The target was a PadR family transcriptional regulator from Thermoprotei, possibly one domain of it: MAYQRLVKKMTIENLWMYILRLLVEKPMYGGEIIQALRERFGIKSAAVTIYVVLYRMEREGLIKKVKEDKKRGKRDGRAYYKPTIKGIKTLEQGLEFIKSTYMKLQVGEKDVNEIQR

The starting binder was a nanobody of 124 residues: QVKLEESGGGSVQTGGSLRLTCAASGRTYMVRGYGWFRQAPGKEREFVSGIRVKSGSTGYADSVKGRFTISRDNAKNTVDLQMNSLKPEDTAIYYCAATLYGGDDWDEDDFAYWGQGTQVTVSS

The predicted pose of the binder on its target:
Amino acid sequence: MAYQRLVKKMTIENLWMYILRLLVEKPMYGGEIIQALRERFGIKSAAVTIYVVLYRMEREGLIKKVKEDKKRGKRDGRAYYKPTIKGIKTLEQGLEFIKSTYMKLQVGEKDVNEIQR
Amino acid sequence: QVKLEESGGGSVQTGGSLRLTCAASGRTYMVRGYGWFRQAPGKEREFVSGIRVKSGSTGYADSVKGRFTISRDNAKNTVDLQMNSLKPEDTAIYYCAATLYGGDDWDEDDFAYWGQGTQVTVSS
Repeated sequence: MAYQRLVKKMTIENLWMYILRLLVEKPMYGGEIIQALRERFGIKSAAVTIYVVLYRMEREGLIKKVKEDKKRGKRDGRAYYKPTIKGIKTLEQGLEFIKSTYMKLQVGEKDVNEIQR
Repeated sequence: QVKLEESGGGSVQTGGSLRLTCAASGRTYMVRGYGWFRQAPGKEREFVSGIRVKSGSTGYADSVKGRFTISRDNAKNTVDLQMNSLKPEDTAIYYCAATLYGGDDWDEDDFAYWGQGTQVTVSS
């Protein structure tokens, strides 16, 4: 119930964080992203879902496609993605939010550090 | 959230050497690469050298290959650029930059954090 709802919100409904986390390491195409989400984060998602998320992320300016003249060594006809600076900063904001939320929800002596983000 | 501070700039005669140091602080565990860029008066800023944190892989602009060496000290969170055989054409403001992007290219657009710059002047 509540826990499963949290897991869904933190994973399937916010795949952008995990996708950006992957793309900061290297450019990837959709198939690589699907495989890496499973292997590294245990996240299983349909391919159509990943394409929808990639489309939204691109329209939001979080990622961009690698241009043909910058695809040296990757001439397989696939669309490769890389993060934008906006995407990287947005991921940093998301990670800071998660850390801050964890610290605020933590029981005990950590309660006094609520000013940290 | 990553702060970068350059040092080691100055004036030197043609053929001389300088060592630039970039000190990184803040959330440096997220950094995947460091780069040195430079901007001469009236010119666009250009890539000089870069180093990947995880692999240690380095890159150099053709104009500095064989003369400049980039290195990193993980314990001190510093990135150095040893500049040998300096030429008047190397005169510029040198910037340290950090990227959270780990791709193989050294595109300036991928660097989110920048230092204030340090002047290097090479006289004839």

The site lay mostly on helices, with a hydrophobic patch of target Val24, Ile88, Leu91 and Leu95. Acidic Glu25, Glu92 and Glu96 bordered it, while nearby strands and loops supplied Pro27, Pro83 and the basic Lys64, Lys70 and Lys82. The nanobody met this surface through its CDR1 and CDR3 loops. I number both chains sequentially, without an antibody numbering scheme.

Nothing here was measured: the structures were computed, and changes in binding reflect how a structure prediction model rated each interface. A script chose the substitutions, applying them to the current lead, the best design so far.

The first step changed aspartate 105 to alanine in CDR3, and the calculation disfavored it. Asp105 had formed a salt bridge with target Lys82. Alanine had no charge to offer, which may explain why the model could no longer place the binder with confidence.

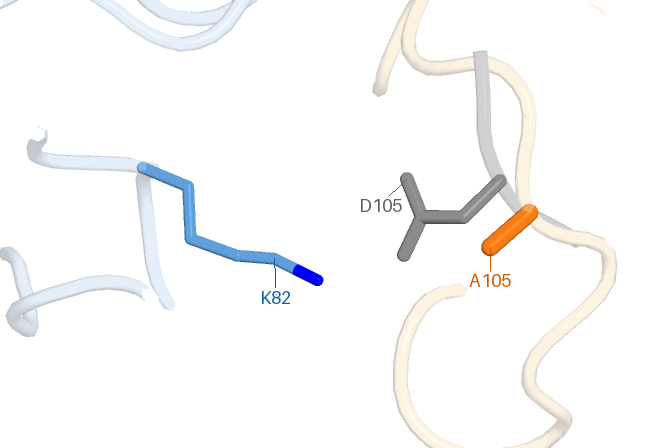
Aspartate 105 to alanine beside target Lys82, with the old side chain gray, the new one orange and target residues blue. Here and below, any dashes link polar atoms that lie close in one sampled model; the text follows the consensus of the predictions, so the two can differ.

Changing leucine 100 to isoleucine, also in CDR3, made the nanobody less likely to bind, by the model. Leu100 had rested against target Ile88, and the variant had no reliable pose. Isoleucine is similarly hydrophobic but branches closer to the backbone, so shape may have mattered.

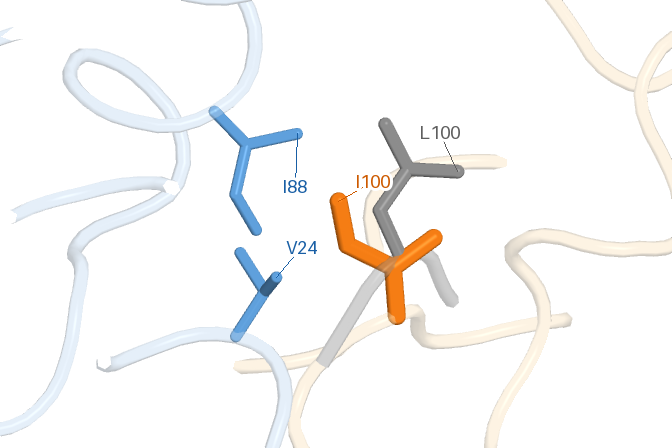
Leucine 100 to isoleucine, with target Val24 and Ile88.

Next came leucine 100 to tryptophan, tyrosine 101 to tryptophan, aspartate 107 to isoleucine and aspartate 110 to proline, a set the calculation disfavored. Tyr101 had nestled against target Val24, Pro27, Lys82 and Pro83, while Asp107 and Asp110 had paired with target Lys70 and Lys82, respectively. Enlarging two packing residues and removing two charges left the pose uncertain, with no single cause identifiable.

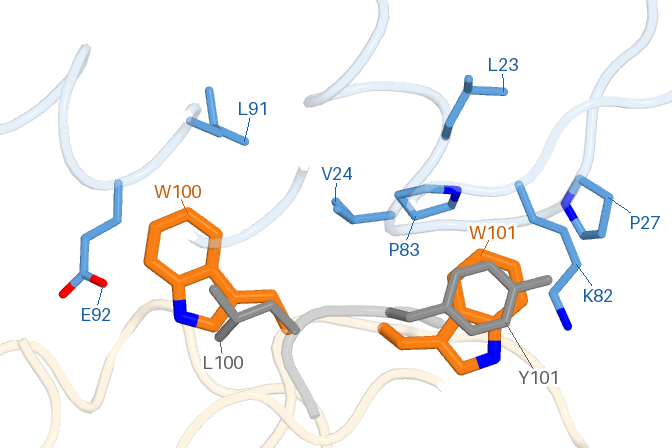
Tyrosine 101 to tryptophan and leucine 100 to tryptophan, with target residues including Val24, Pro27, Lys82 and Leu91.

Another CDR3 step combined leucine 100 to valine, glycine 103 to histidine, aspartate 109 to asparagine and phenylalanine 111 to tyrosine. The model judged it less likely to bind. Apart from Leu100, these residues had only grazed the target, Gly103 along the stretch from Val24 to Pro27 and the others near Ile85. No dependable complex emerged to show which substitution was responsible.

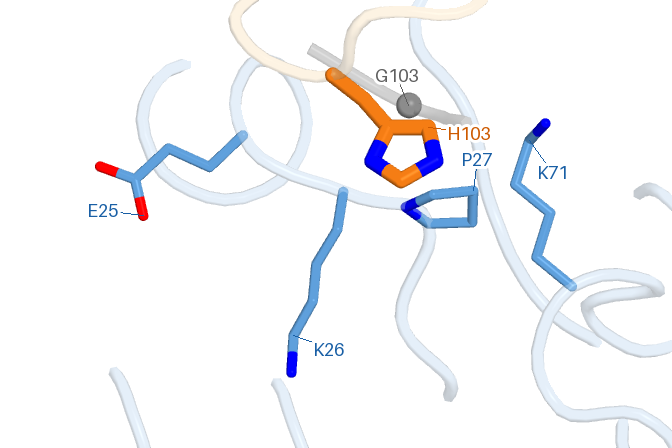
Glycine 103 to histidine, with target Glu25, Lys26, Pro27 and Lys71.

Aspartate 109 to leucine, on its own, was disfavored by the calculation. Asp109 had only brushed target Lys64 and Ile85, yet without it the model found no convincing arrangement. A hydrophobic side chain was perhaps a poor match for the nearby lysine.

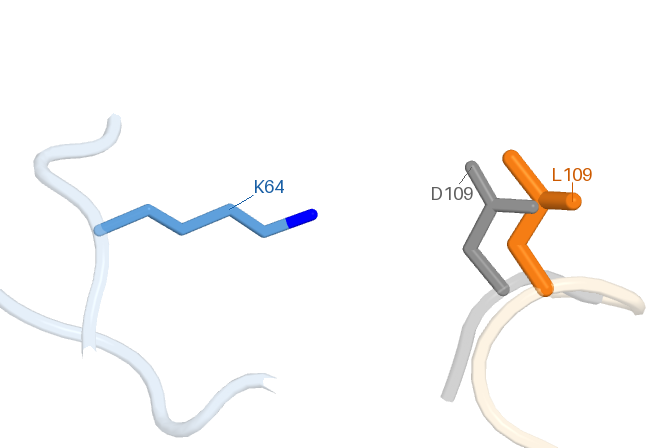
Aspartate 109 to leucine, with target Lys64.

With glycine 102 to asparagine in CDR3, the nanobody became more likely to bind, by the model. The backbone hydrogen bond to target Val24 remained, and the new side chain lay against target Glu25 and hydrogen bonded to its backbone. A small polar group plausibly suited this exposed stretch of main chain. Binder Asp105 lost its salt bridge to Lys82, so that pairing was evidently dispensable here. This variant became the current lead.

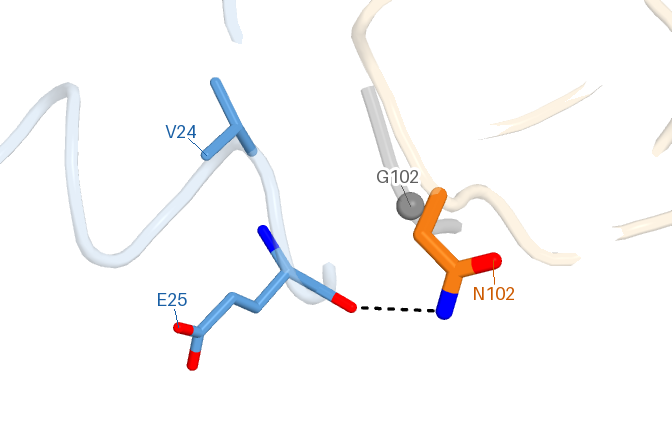
Glycine 102 to asparagine, with target Val24 and Glu25.

The calculation favored the following step, aspartate 109 to glutamate. Where aspartate had only skimmed target Ile85, glutamate formed salt bridges with target Lys64 and Lys82. One extra methylene probably brought the same charge within reach of the lysines. Glu109 was carried forward alongside Asn102.

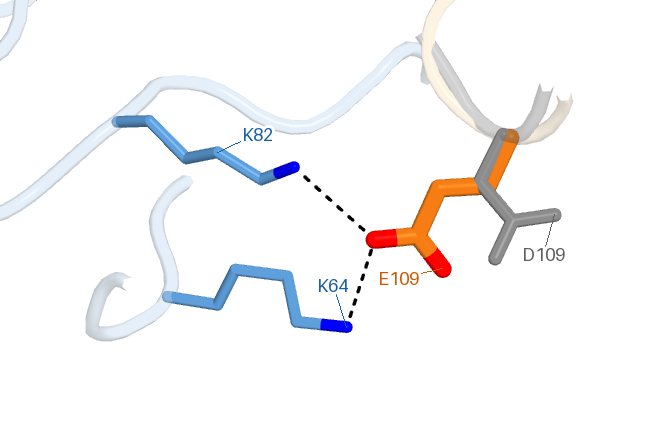
Aspartate 109 to glutamate, with target Lys64 and Lys82.

Aspartate 104 to proline, in CDR3, left the predicted likelihood of binding about the same. Either residue leaned on target Pro27, suggesting that this contact needed no charge. Binder Arg27 gained a salt bridge with target Glu92, to no clear benefit, and the substitution was not kept.

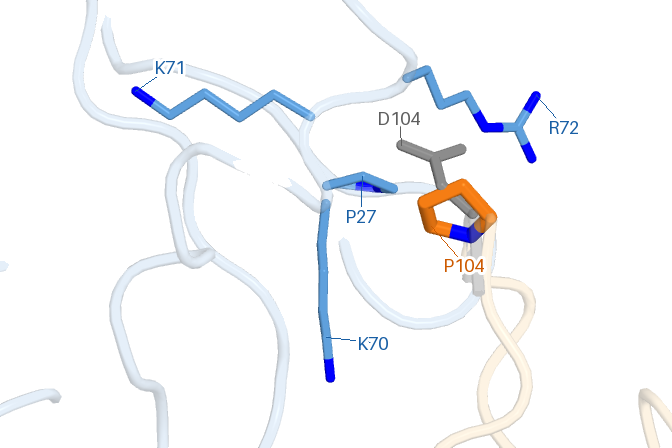
Aspartate 104 to proline, with target Pro27, Lys70, Lys71 and Arg72.

Leucine 100 to tryptophan, now alone, was disfavored by the calculation. The larger ring reached beyond target Ile88 to Leu91, Glu92 and Leu95. Elsewhere, binder Gln1 gained a backbone hydrogen bond to Glu92 and Asp105 paired with target Lys70, while binder Met30 lost its packing against Glu92. The broader contact did not explain the setback, and the current lead stood.

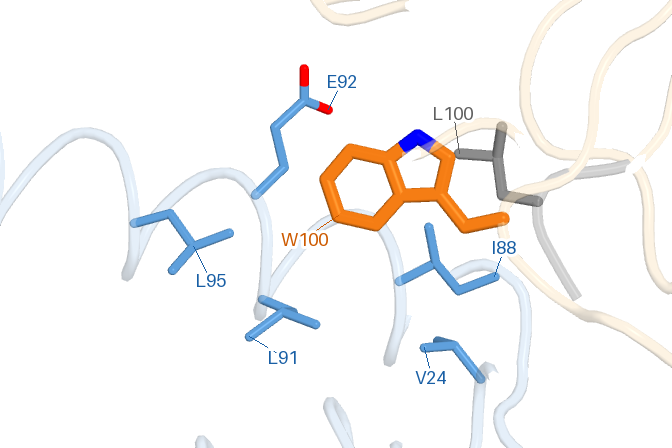
Leucine 100 to tryptophan, with target Val24, Ile88, Leu91, Glu92 and Leu95.

Then arginine 32 to tyrosine in CDR1 joined tyrosine 101 to lysine, asparagine 102 to arginine and phenylalanine 111 to leucine. By the model, this variant was far less likely to bind. Binder residues 32, 101 and 102 had all converged on target Val24, and the new complex could not be placed reliably. Losing the aromatic ring and adding positive charges near target Lys26 and Lys82 may have hurt, although neither effect was isolated.

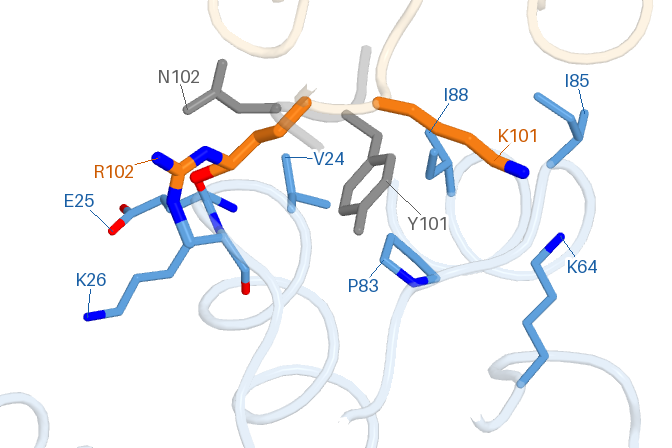
Tyrosine 101 to lysine and asparagine 102 to arginine, with target residues including Val24, Glu25, Lys26 and Pro83.

The calculation disfavored tyrosine 29 to serine, in CDR1. Neither residue made lasting contact with the target, so the interface offered no explanation. The tyrosine might have supported the loop's shape.

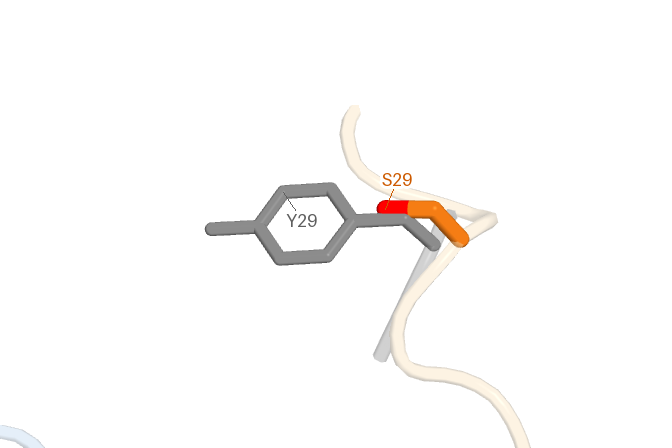
Tyrosine 29 to serine, with no target residue close enough to draw.

The next step brought together glycine 33 to methionine in CDR1 with leucine 100 to tryptophan, aspartate 104 to proline and tryptophan 106 to phenylalanine. The nanobody was far more likely to bind, by the model, and all four entered the current lead. Trp100 again spread across target Ile88, Leu91, Glu92 and Leu95, while Pro104 left target Pro27 to graze Lys70 and Arg72. Positions 33 and 106 had no persistent target contact before or after. Binder Arg32 added packing against target Glu25, Met30 left Glu92, and Glu109 gave up Lys64.

Individually, Trp100 had been disfavored and Pro104 neutral, so the gain depended on the combination or on the two substitutions never tried alone. Met33 and Phe106 may have reshaped the loops to accommodate the tryptophan, but that remained an inference.

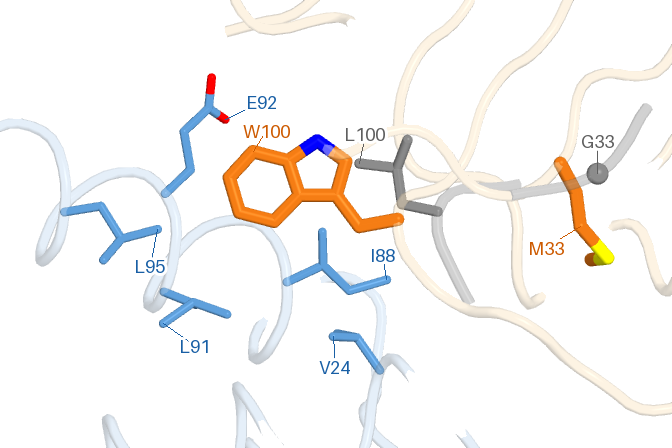
Leucine 100 to tryptophan and glycine 33 to methionine, with target Val24, Ile88, Leu91, Glu92 and Leu95.

Arginine 32 to lysine, threonine 99 to tyrosine, asparagine 102 to tyrosine and alanine 112 to proline were, together, strongly disfavored by the calculation. Arg32 and Asn102 had lain against target Val24 and Glu25, and Thr99 just touched Ile88. Ala112 had tucked against target Ile85 and Ile88, with a backbone hydrogen bond to Lys89. Bulky rings and a backbone-restricting proline could each have disturbed this fit, but the pose was too uncertain to tell.

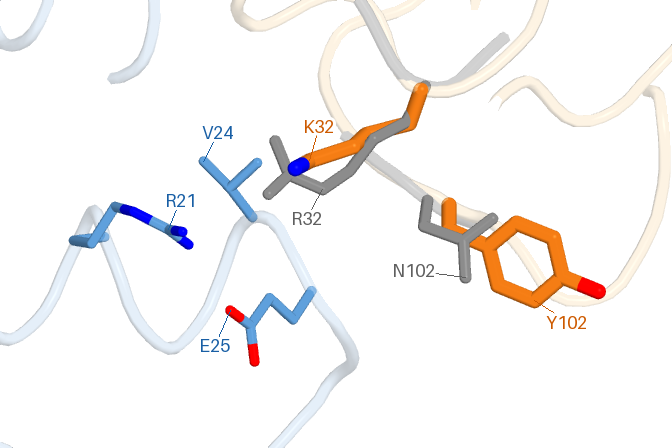
Asparagine 102 to tyrosine and arginine 32 to lysine, with target Arg21, Val24 and Glu25.

A further step made arginine 27 to lysine in CDR1, asparagine 102 to threonine, phenylalanine 111 to tyrosine and tyrosine 113 to alanine. Binding became much less likely, by the model. Lys27 preserved the salt bridge to target Glu96, Thr102 kept the backbone bond to Val24 but left Glu25, and position 111 still only brushed Ile85. Ala113, however, lost the tyrosine's packing on target Ile88, Lys89 and Glu92 and its hydrogen bond to Glu92. Binder Trp100 also withdrew from Leu91 and Leu95. Weaker coverage of this helix was a plausible cause, though no substitution was tested separately.

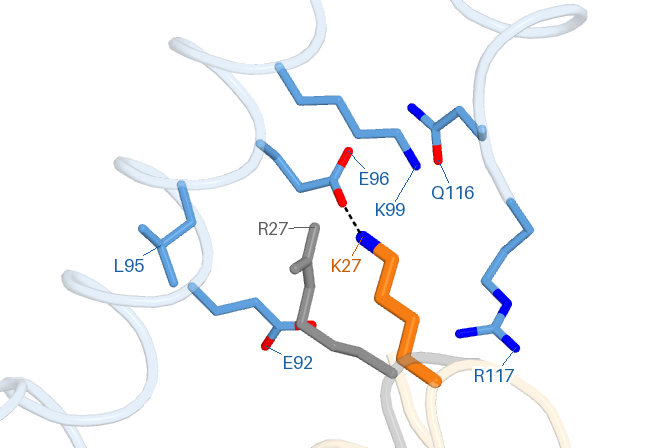
Arginine 27 to lysine, with target residues including Glu92, Leu95, Glu96 and Lys99.

Asparagine 102 to serine was neither favored nor disfavored by the calculation. Serine retained the backbone hydrogen bond to target Val24 and dropped the packing against Glu25, which therefore seemed optional in this background. The current lead kept its asparagine.

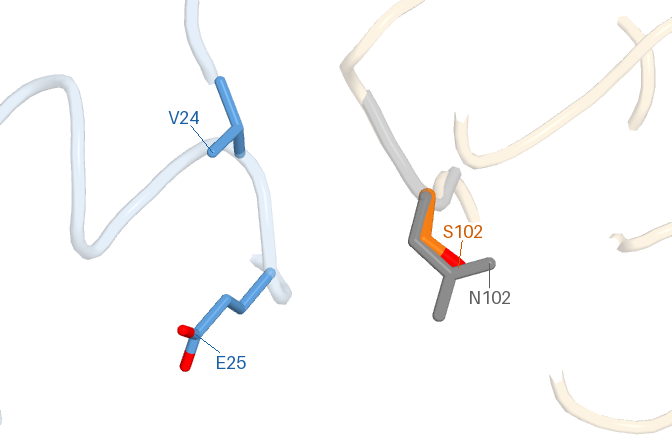
Asparagine 102 to serine, with target Val24 and Glu25.

The best design overall carried Met33, Trp100, Asn102, Pro104, Phe106 and Glu109. It had a confidently modelled interface and was predicted to be far more likely to bind than the start.

Its sequence was: QVKLEESGGGSVQTGGSLRLTCAASGRTYMVRMYGWFRQAPGKEREFVSGIRVKSGSTGYADSVKGRFTISRDNAKNTVDLQMNSLKPEDTAIYYCAATWYNGPDFDEEDFAYWGQGTQVTVSS

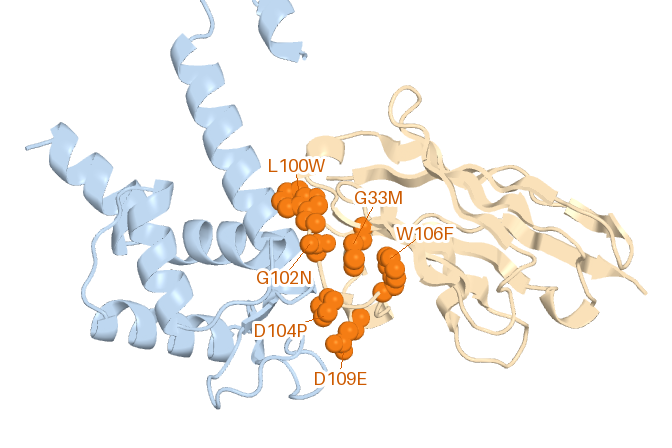
The final complex, with the target pale blue, the binder pale orange and the side chains that differ from the start as orange spheres.

So what did this target want? The predictions favored covering its helix from Ile88 to Leu95 with binder Trp100, a small Ala112 and an aromatic Tyr113 able to hydrogen bond to Glu92, although the tryptophan succeeded only alongside Met33, Pro104 and Phe106. Around target Val24, they favored designs keeping Arg32 and Tyr101, with a small polar asparagine or serine at 102 preserving the backbone hydrogen bond. The charges were largely complementary: binder Asp105 and Asp107 faced target Lys70, Glu109 and Asp110 faced Lys82, and Arg27 faced Glu96.

The predictions argued against alanine at 105, leucine at 109, isoleucine at 100 and serine at 29. Large residues at 102, proline at 112 and replacements for Tyr101 or Tyr113 also warranted caution, though those appeared only in disfavored combinations.